Side-chain edits to a minibinder against a methyltransferase type 11 domain-containing protein

The site on this target, a methyltransferase type 11 domain-containing protein from Bacteria candidate phyla, poses a problem of polar recognition. Its loops and helices expose many carboxylates and backbone groups alongside a few basic and nonpolar side chains, and a binder must compensate for the water it displaces from them. All structures and binding outcomes described here are computed predictions, not measurements.

Target sequence: MQRIKDTFLDRVEETLLLKGLEVLEIGCGDGSRSVAIAGRCKHLTAVEPDERKLKQAAARQIPNATFSVGSAEKLSLSDHVFDAVIFTLSFHHIAEDKMEMAIDEAVRVAQKLGHIIFLEPTEDGTFFDAEILFDACDGDERKEKRAAYKAMMSYTKLEAVREVDDETVLKFDSTEDFIESMGPQKNQNKVQEFLEKNAFTLRAGRRITLFRTRT

Starting minibinder, 93 residues: SRSERSRAVAERIMDRVESAAYGDISDEQRRRRYRRAENWIVRFHRRYSPGSEEEDREFEEEARQLFQQLNRASREERREVLDKIRELVFASA

Co-folded model of the target and the binder:
């Protein structure tokens, strides 16, 4: 499986240039997106609750990045530090009853009139169709995605500045590559026909929502 | 090679299990992701290291017991159980 085309930061910079900024990434995973973010900003701080993934992220040796263990709902970071706080495909995974606390923390650590930015999967594209049809990858996360969107849009201390959709493209070398990469739980006998119809190329819809803090 | 492929799949499975164990997710979501990973491990074993019907059943029961232990484990206890699950998965790789 190859991930092709990632326009996330280009879309962010249509509204907010990252050059010279202090940026926080929440849920950095193994740091795959941290490289690109750090390449655009003054300094990147990145937090991840999974210490194993964080070790992989730190091993990238990004000169202007600091990686630390942390959970979104309780950050060991000072007030009013960051010009931008970015959730990278991480917010919909937070327990619904902790989503407000996670936004509280993002707002707390953001500068006055700082930006809070969410990169989230949508329910559009052939990749999502595959997740539902085959119960593949993370499976059916519609409930979690909808809860995340509701939480960010209803939060009173955020002003929506811009929202834009993009997509990323995933290419599979074979049916076996899909099965081994995505772990389908059902309808496996229909995987090859589905992939053939899509030229072994699936499209994952994403939504990028930029907010400014009101305070 | 097949060995490289099976090892890569084993790593991907374990990445999913560890993300579920340490991610900021609900208990309901954690249980769901554990069950999905258990099913994937069983299918992985049948593809790369199948045995007799009885041997496969014993593998499935061991996987079930380890995921039950993982689900009951505190955050501090999960590492020990994850190491056992990793050993089980990589024995099939």
């Amino acid at each position: 499986m190859q991930r092709i085309k990632d326009t996330f930061l280009d879309r962010v910079e249509e509204t907010l240039l990252l050059k010279g900024l202090e940026v926080l990434e929440i849920g950095c995973g193994d740091g795959s997106r941290s490289v690109a973010i750090a390449g655009r900003c003054k300094h990147l701080t990145a937090v991840e609750p999974d210490e194993r993934k964080l070790k992989q992220a730190a091993a990238r040796q990004i000169p202007n990045a600091t990686f630390s263990v942390g959970s979104a709902e309780k950050l060991s970071l000072s007030d009013h530090v960051f010009d931008a706080v970015i959730f990278t495909l991480s917010f919909h995974h937070i327990a619904e009853d902790k989503m407000e606390m996670a936004i509280d923390e993002a707002v707390r650590v953001a500068q006055k009139l700082g930006h809070i930015i969410f990169l989230e999967p949508t329910e559009d594209g052939t990749f999502f169709d595959a997740e539902i049809l085959f119960d593949a990858c993370d499976g059916d996360e519609r409930k979690e995605k909808r809860a995340a969107y509701k939480a960010m849009m209803s939060y009173t201390k955020l002003e929506a500045v811009r929202e834009v959709d993009d997509e990323t493209v995933l290419k599979f070398d074979s049916t076996e590559d899909f099965i081994e990469s995505m772990g389908p739980q059902k309808n496996q006998n229909k995987v090859q026909e589905f992939l053939e119809k899509n030229a072994f190329t699936l499209r994952a819809g994403r939504r990028i929502t930029l907010f400014r803090t009101r305070t | 090679s097949r060995s490289e492929r099976s090892r890569a799949v084993a790593e991907r499975i374990m990445d999913r299990v560890e993300s579920a164990a340490y991610g900021d997710i609900s208990d309901e979501q954690r249980r769901r992701r554990y069950r999905r990973a258990e099913n994937w491990i069983v299918r992985f074993h049948r593809r790369y290291s199948p045995g007799s019907e009885e041997e496969d059943r014993e593998f499935e029961e061991e996987a079930r017991q380890l995921f039950q232990q993982l689900n009951r484990a505190s955050r501090e206890e999960r590492r020990e159980v994850l190491d056992k699950i990793r050993e089980l998965v990589f024995a099939s790789a």

Each variant is made from and compared with the parent sequence, meaning the best design up to that point. Edits always refer to the binder.

Arg12His + Asp24Ile + Arg32Tyr is predicted to weaken affinity for the target. In helix 1, His12 hydrogen-bonds to the backbone of target Ser181 instead of Glu180. In the following loop, Ile24 gives up hydrogen bonds to target Ser71 and Ala72, while adding packing against Glu73 and Lys98 and a backbone bond with Ala95. In helix 2, Tyr32 bonds to target Asp135 instead of the Asp138 backbone. No single edit can be blamed, and none is kept.

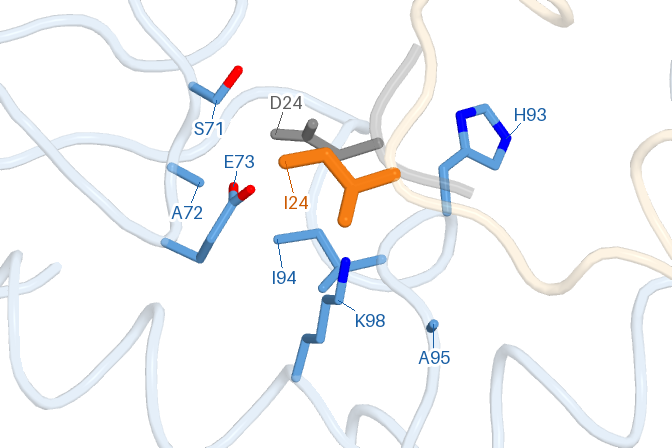
Asp24Ile near target Ser71, Glu73, Ile94 and Lys98, with the old side chain in gray, the new one in orange and target residues in blue. Each close-up shows one of several predicted models, with close polar atoms joined by dashes; the discussion ignores those that don't recur across predictions.

The Arg36Asn variant shows greatly reduced predicted binding. Binder Arg36, in helix 2, forms a salt bridge with target Asp135 and hydrogen-bonds to the backbone of Asp135 and Cys137. Asparagine is shorter and neutral, so it probably cannot replace these interactions. The variant cannot be placed reliably on the target, and arginine stays.

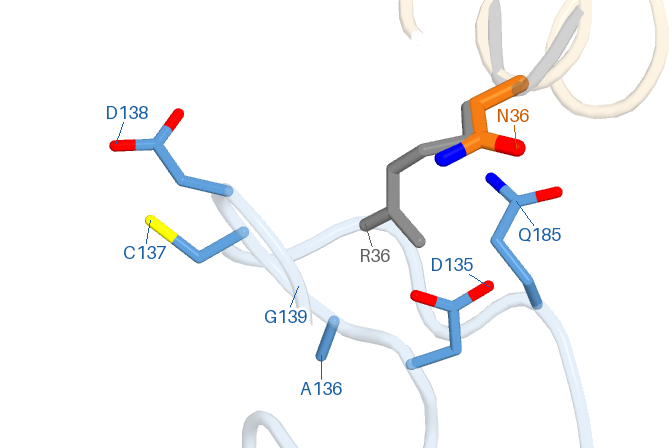
Arg36Asn beside target Asp135, Cys137 and Gln185.

Asp15Asn + Glu18Lys + Arg47Ala is expected to bind far more loosely than the parent sequence. In helix 1 of the parent, Asp15 pairs with target Lys53 and Glu18 with target Arg52, while Arg47 in helix 2 only grazes target Glu176. Disrupted charge pairing may contribute, but the variant has no dependable modelled arrangement and the edits cannot be separated. All are discarded.

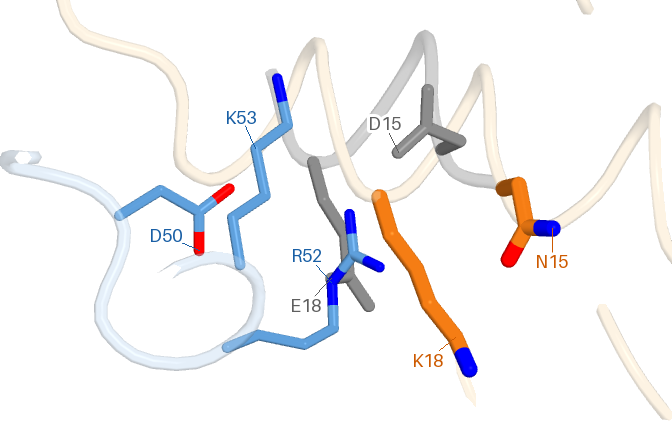
Glu18Lys and Asp15Asn with target Asp50, Arg52 and Lys53.

With Tyr48Lys swapped in, the design is predicted to bind much like the parent sequence. This helix 2 position trades a hydrogen bond to target Glu180 for salt bridges with Glu176 and Glu180. Meanwhile, binder Arg5 loses its packing against that same Glu180, and binder Arg12 its bond to the Glu180 backbone. The gains and losses may cancel, and tyrosine is retained.

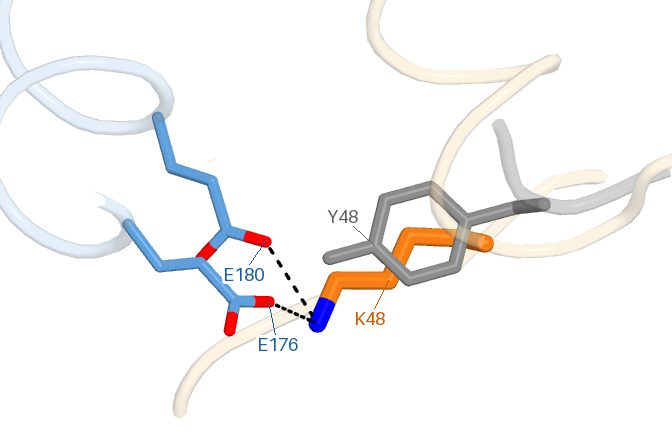
Tyr48Lys with target Glu176 and Glu180.

For this binder, Asp24Ser helps predicted binding. The loop aspartate hydrogen-bonds to target Ser71 and the Ala72 backbone, but holds its negative charge near Glu73. Serine instead hydrogen-bonds to Glu73, still rests against target Ile94, and pairs its backbone with target Ala95. Replacing repulsion with a hydrogen bond plausibly explains the gain; the earlier isoleucine also removes the charge but cannot form that bond. Ser24 enters the parent sequence.

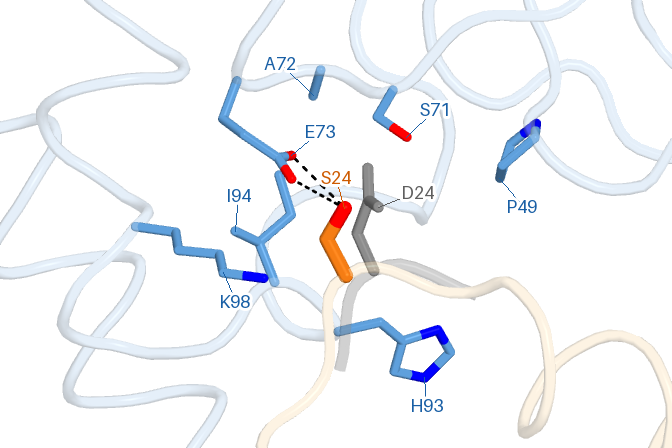
Asp24Ser among target Ser71, Ala72, Glu73 and Ile94.

Glu18Arg improves computed affinity. The glutamate forms a salt bridge with target Arg52 but lies near the like-charged Asp50. Arginine reverses this arrangement, pairing with Asp50 and tolerating the nearby charge of Arg52 while packing against both. The new pairing and broader packing may outweigh the repulsion, which also cautions against blaming the earlier combined loss on a positive charge at position 18. The edit is carried forward.

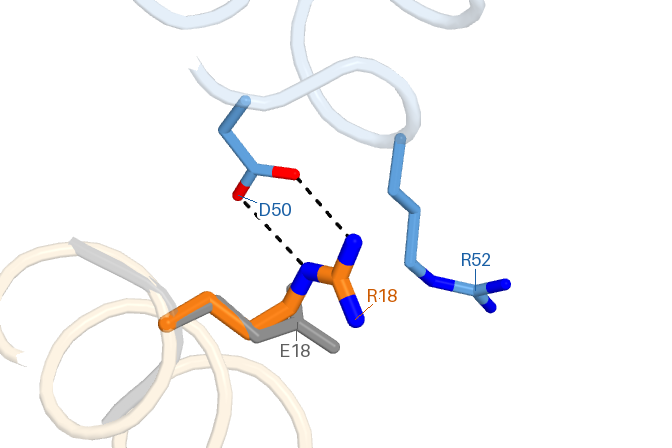
Glu18Arg beside target Asp50 and Arg52.

The Arg33Lys variant shows essentially unchanged predicted binding. Lysine at this helix 2 position preserves the salt bridge with target Glu141 and adds one with Asp138. Exposed ion pairs often yield little because water already solvates their charges well, which may apply here. The parent sequence stands.

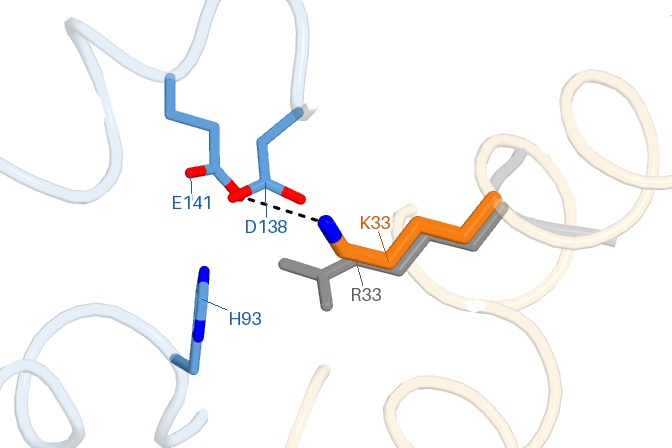
Arg33Lys with target His93, Asp138 and Glu141.

Gln29His is probably indistinguishable from the parent sequence in modelled binding. Glutamine in helix 2 hydrogen-bonds to target Glu144, whereas histidine bonds to Glu141 and lies against both glutamates. Binder Ile25 gains a backbone bond with target His93, and binder Arg32 leaves the target Asp138 backbone to pair with Glu144. Binder Ser19 loses its bond to target Lys53. The exchange appears even, and the edit is not adopted.

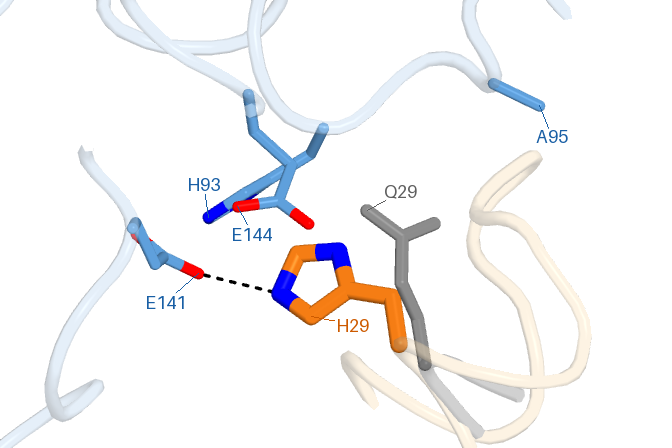
Gln29His with target His93, Glu141 and Glu144.

Swapping in Asn39Asp gives a weaker predicted binder. Asparagine in helix 2 hydrogen-bonds to target Gln185, which aspartate scarcely contacts. Binder Arg36 also loses its packing against Gln185, and binder Arg32 its bond to the target Asp138 backbone. Removing an amide donor and adding negative charge near an acidic surface are both plausible causes. Asparagine stays.

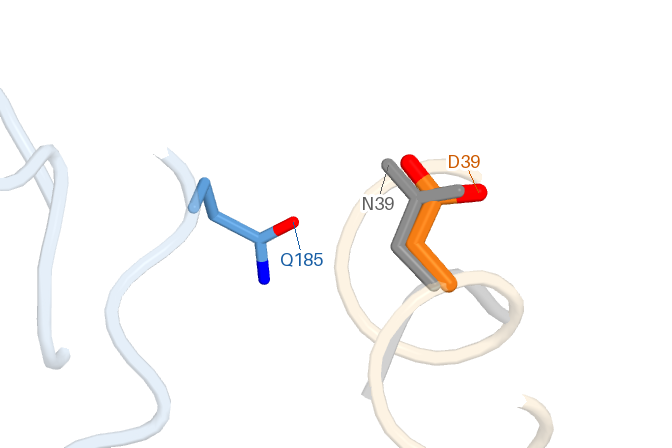
Asn39Asp beside target Gln185.

For this binder, Met14Tyr + Gln29His + Arg33Lys helps modelled binding. Methionine in helix 1 has no persistent target contact, whereas tyrosine lies against target Arg52, as aromatic rings often do with arginine. Binder Glu11 also gains a salt bridge with Arg52. His29 and Lys33 repeat their earlier contacts with target Asp138, Glu141 and Glu144. Because each is neutral alone, tyrosine is a plausible contributor, but it is not tested alone and the edits may cooperate. All three join the parent sequence.

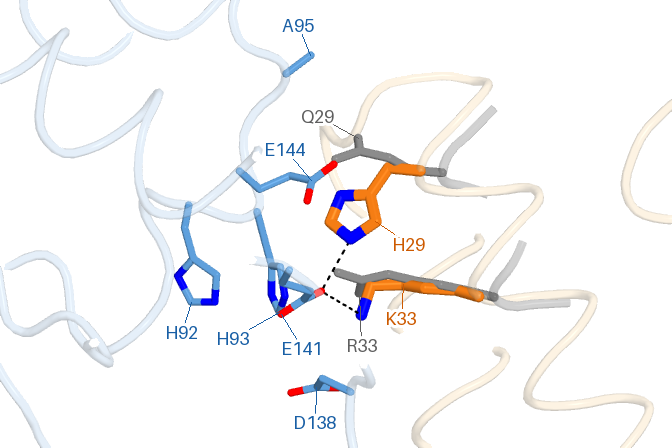
Gln29His and Arg33Lys near target His93, Asp138, Glu141 and Glu144.

Ile25Met leaves predicted affinity about where it is. Either loop residue packs against target His93 and shares a backbone hydrogen bond with it, so the exact nonpolar shape seems to matter little. Added packing of binder His29 against His93 brings no evident benefit, and isoleucine is retained.

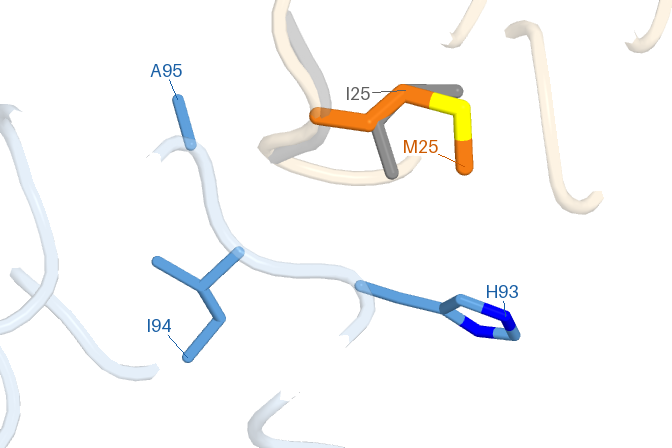
Ile25Met beside target His93, Ile94 and Ala95.

The Arg36Lys variant shows about the same computed binding as the parent sequence. Lysine keeps the salt bridge with target Asp135 and the bonds to the Asp135 and Cys137 backbone. Set against the asparagine result, this suggests that reach and positive charge matter more than the guanidinium group itself. The parent keeps arginine.

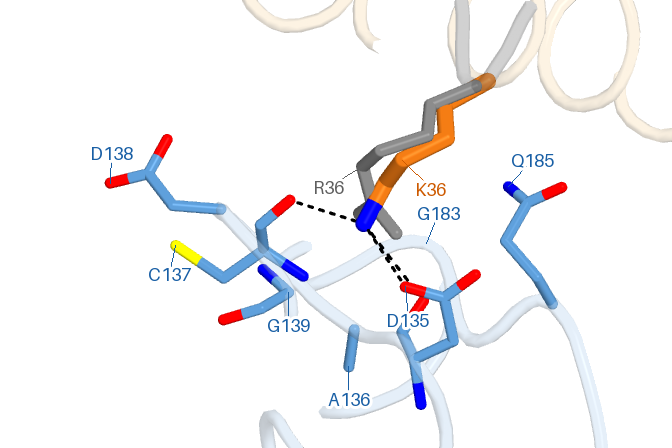
Arg36Lys with target Asp135, Cys137, Asp138 and Gln185.

Val89Leu is expected to be indistinguishable from the parent sequence in binding. Neither side chain at this helix 4 position makes lasting contact with the target, consistent with a conservative change outside the interface. It is not carried forward.

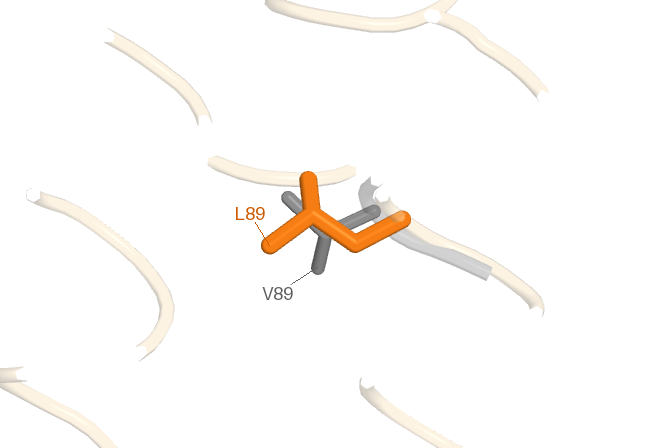
Val89Leu, with no target residue near enough to be drawn.

With Glu38Leu swapped in, predicted binding again matches the parent sequence. Although position 38 lies in helix 2 among interface residues, neither glutamate nor leucine consistently engages the target, which probably explains why removing the charge has little effect. Glutamate stays.

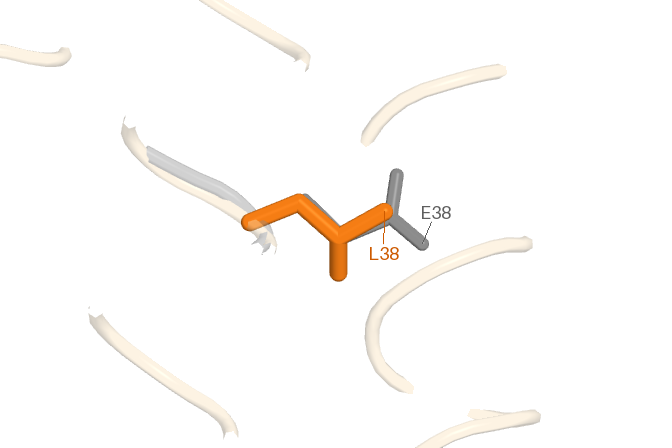
Glu38Leu, with no target residue within drawing range.

For this binder, Tyr14Phe + Tyr22Arg + Lys33Ile hinders predicted binding. Phe14, lacking the hydroxyl, only brushes target Arg52. In helix 1, Arg22 keeps contact with target Asp50 and gains a salt bridge with Glu51, but loses the tyrosine's packing against Pro49. Ile33 forfeits the salt bridges with target Asp138 and Glu141, and the binder loop loses packing against target His93 and Ile94. Any of these losses could contribute, and the edits are discarded.

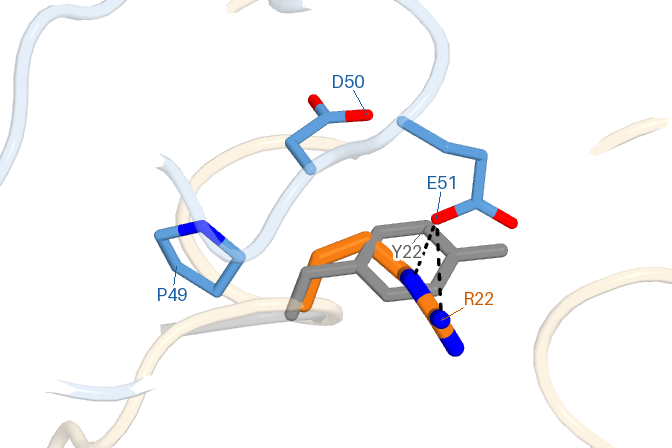
Tyr22Arg with target Pro49, Asp50 and Glu51.

The best design overall carries Met14Tyr + Glu18Arg + Asp24Ser + Gln29His + Arg33Lys. It is predicted to bind far better than the starting design, with a confidently modelled interface.

Final sequence: SRSERSRAVAERIYDRVRSAAYGSISDEHRRRKYRRAENWIVRFHRRYSPGSEEEDREFEEEARQLFQQLNRASREERREVLDKIRELVFASA

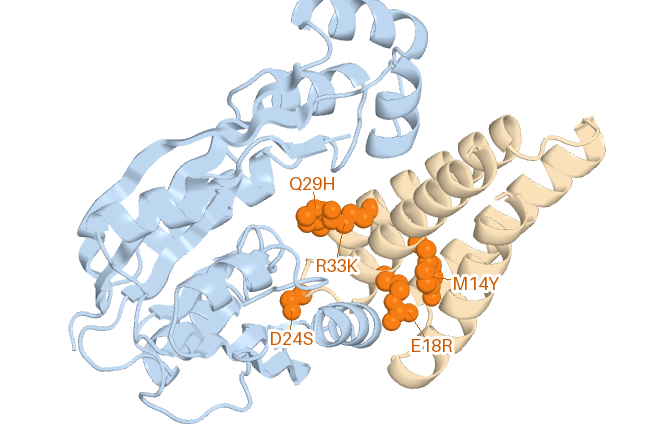
The final complex, with the target in pale blue, the binder in pale orange and side chains that differ from the start as orange spheres.

The predictions favor a binder that meets the target's acidic stretch from Asp135 to Glu144 with long basic side chains and hydrogen-bond donors on helix 2. Arginine or lysine serves at binder positions 33 and 36, and glutamine or histidine at 29, although the best design combines Lys33 and His29 with Tyr14. On helix 1, Tyr14, Arg18 and Tyr22 cover target Pro49, Asp50 and Arg52, while binder Glu11 and Asp15 pair with Arg52. Neutral polar residues are favored at binder position 24, where serine meets target Glu73, and at 39, where asparagine meets target Gln185.

Binder Arg5, Val9, Arg12 and Trp40 contact the target from Glu180 to Gly183, but their individual importance is untested. Binder positions 25, 38, 48 and 89 tolerate the replacements tried without benefit. The predictions disfavor aspartate at 24 or 39 and a short neutral side chain at 36, and they give no reason to expect tighter binding from an extra salt bridge alone.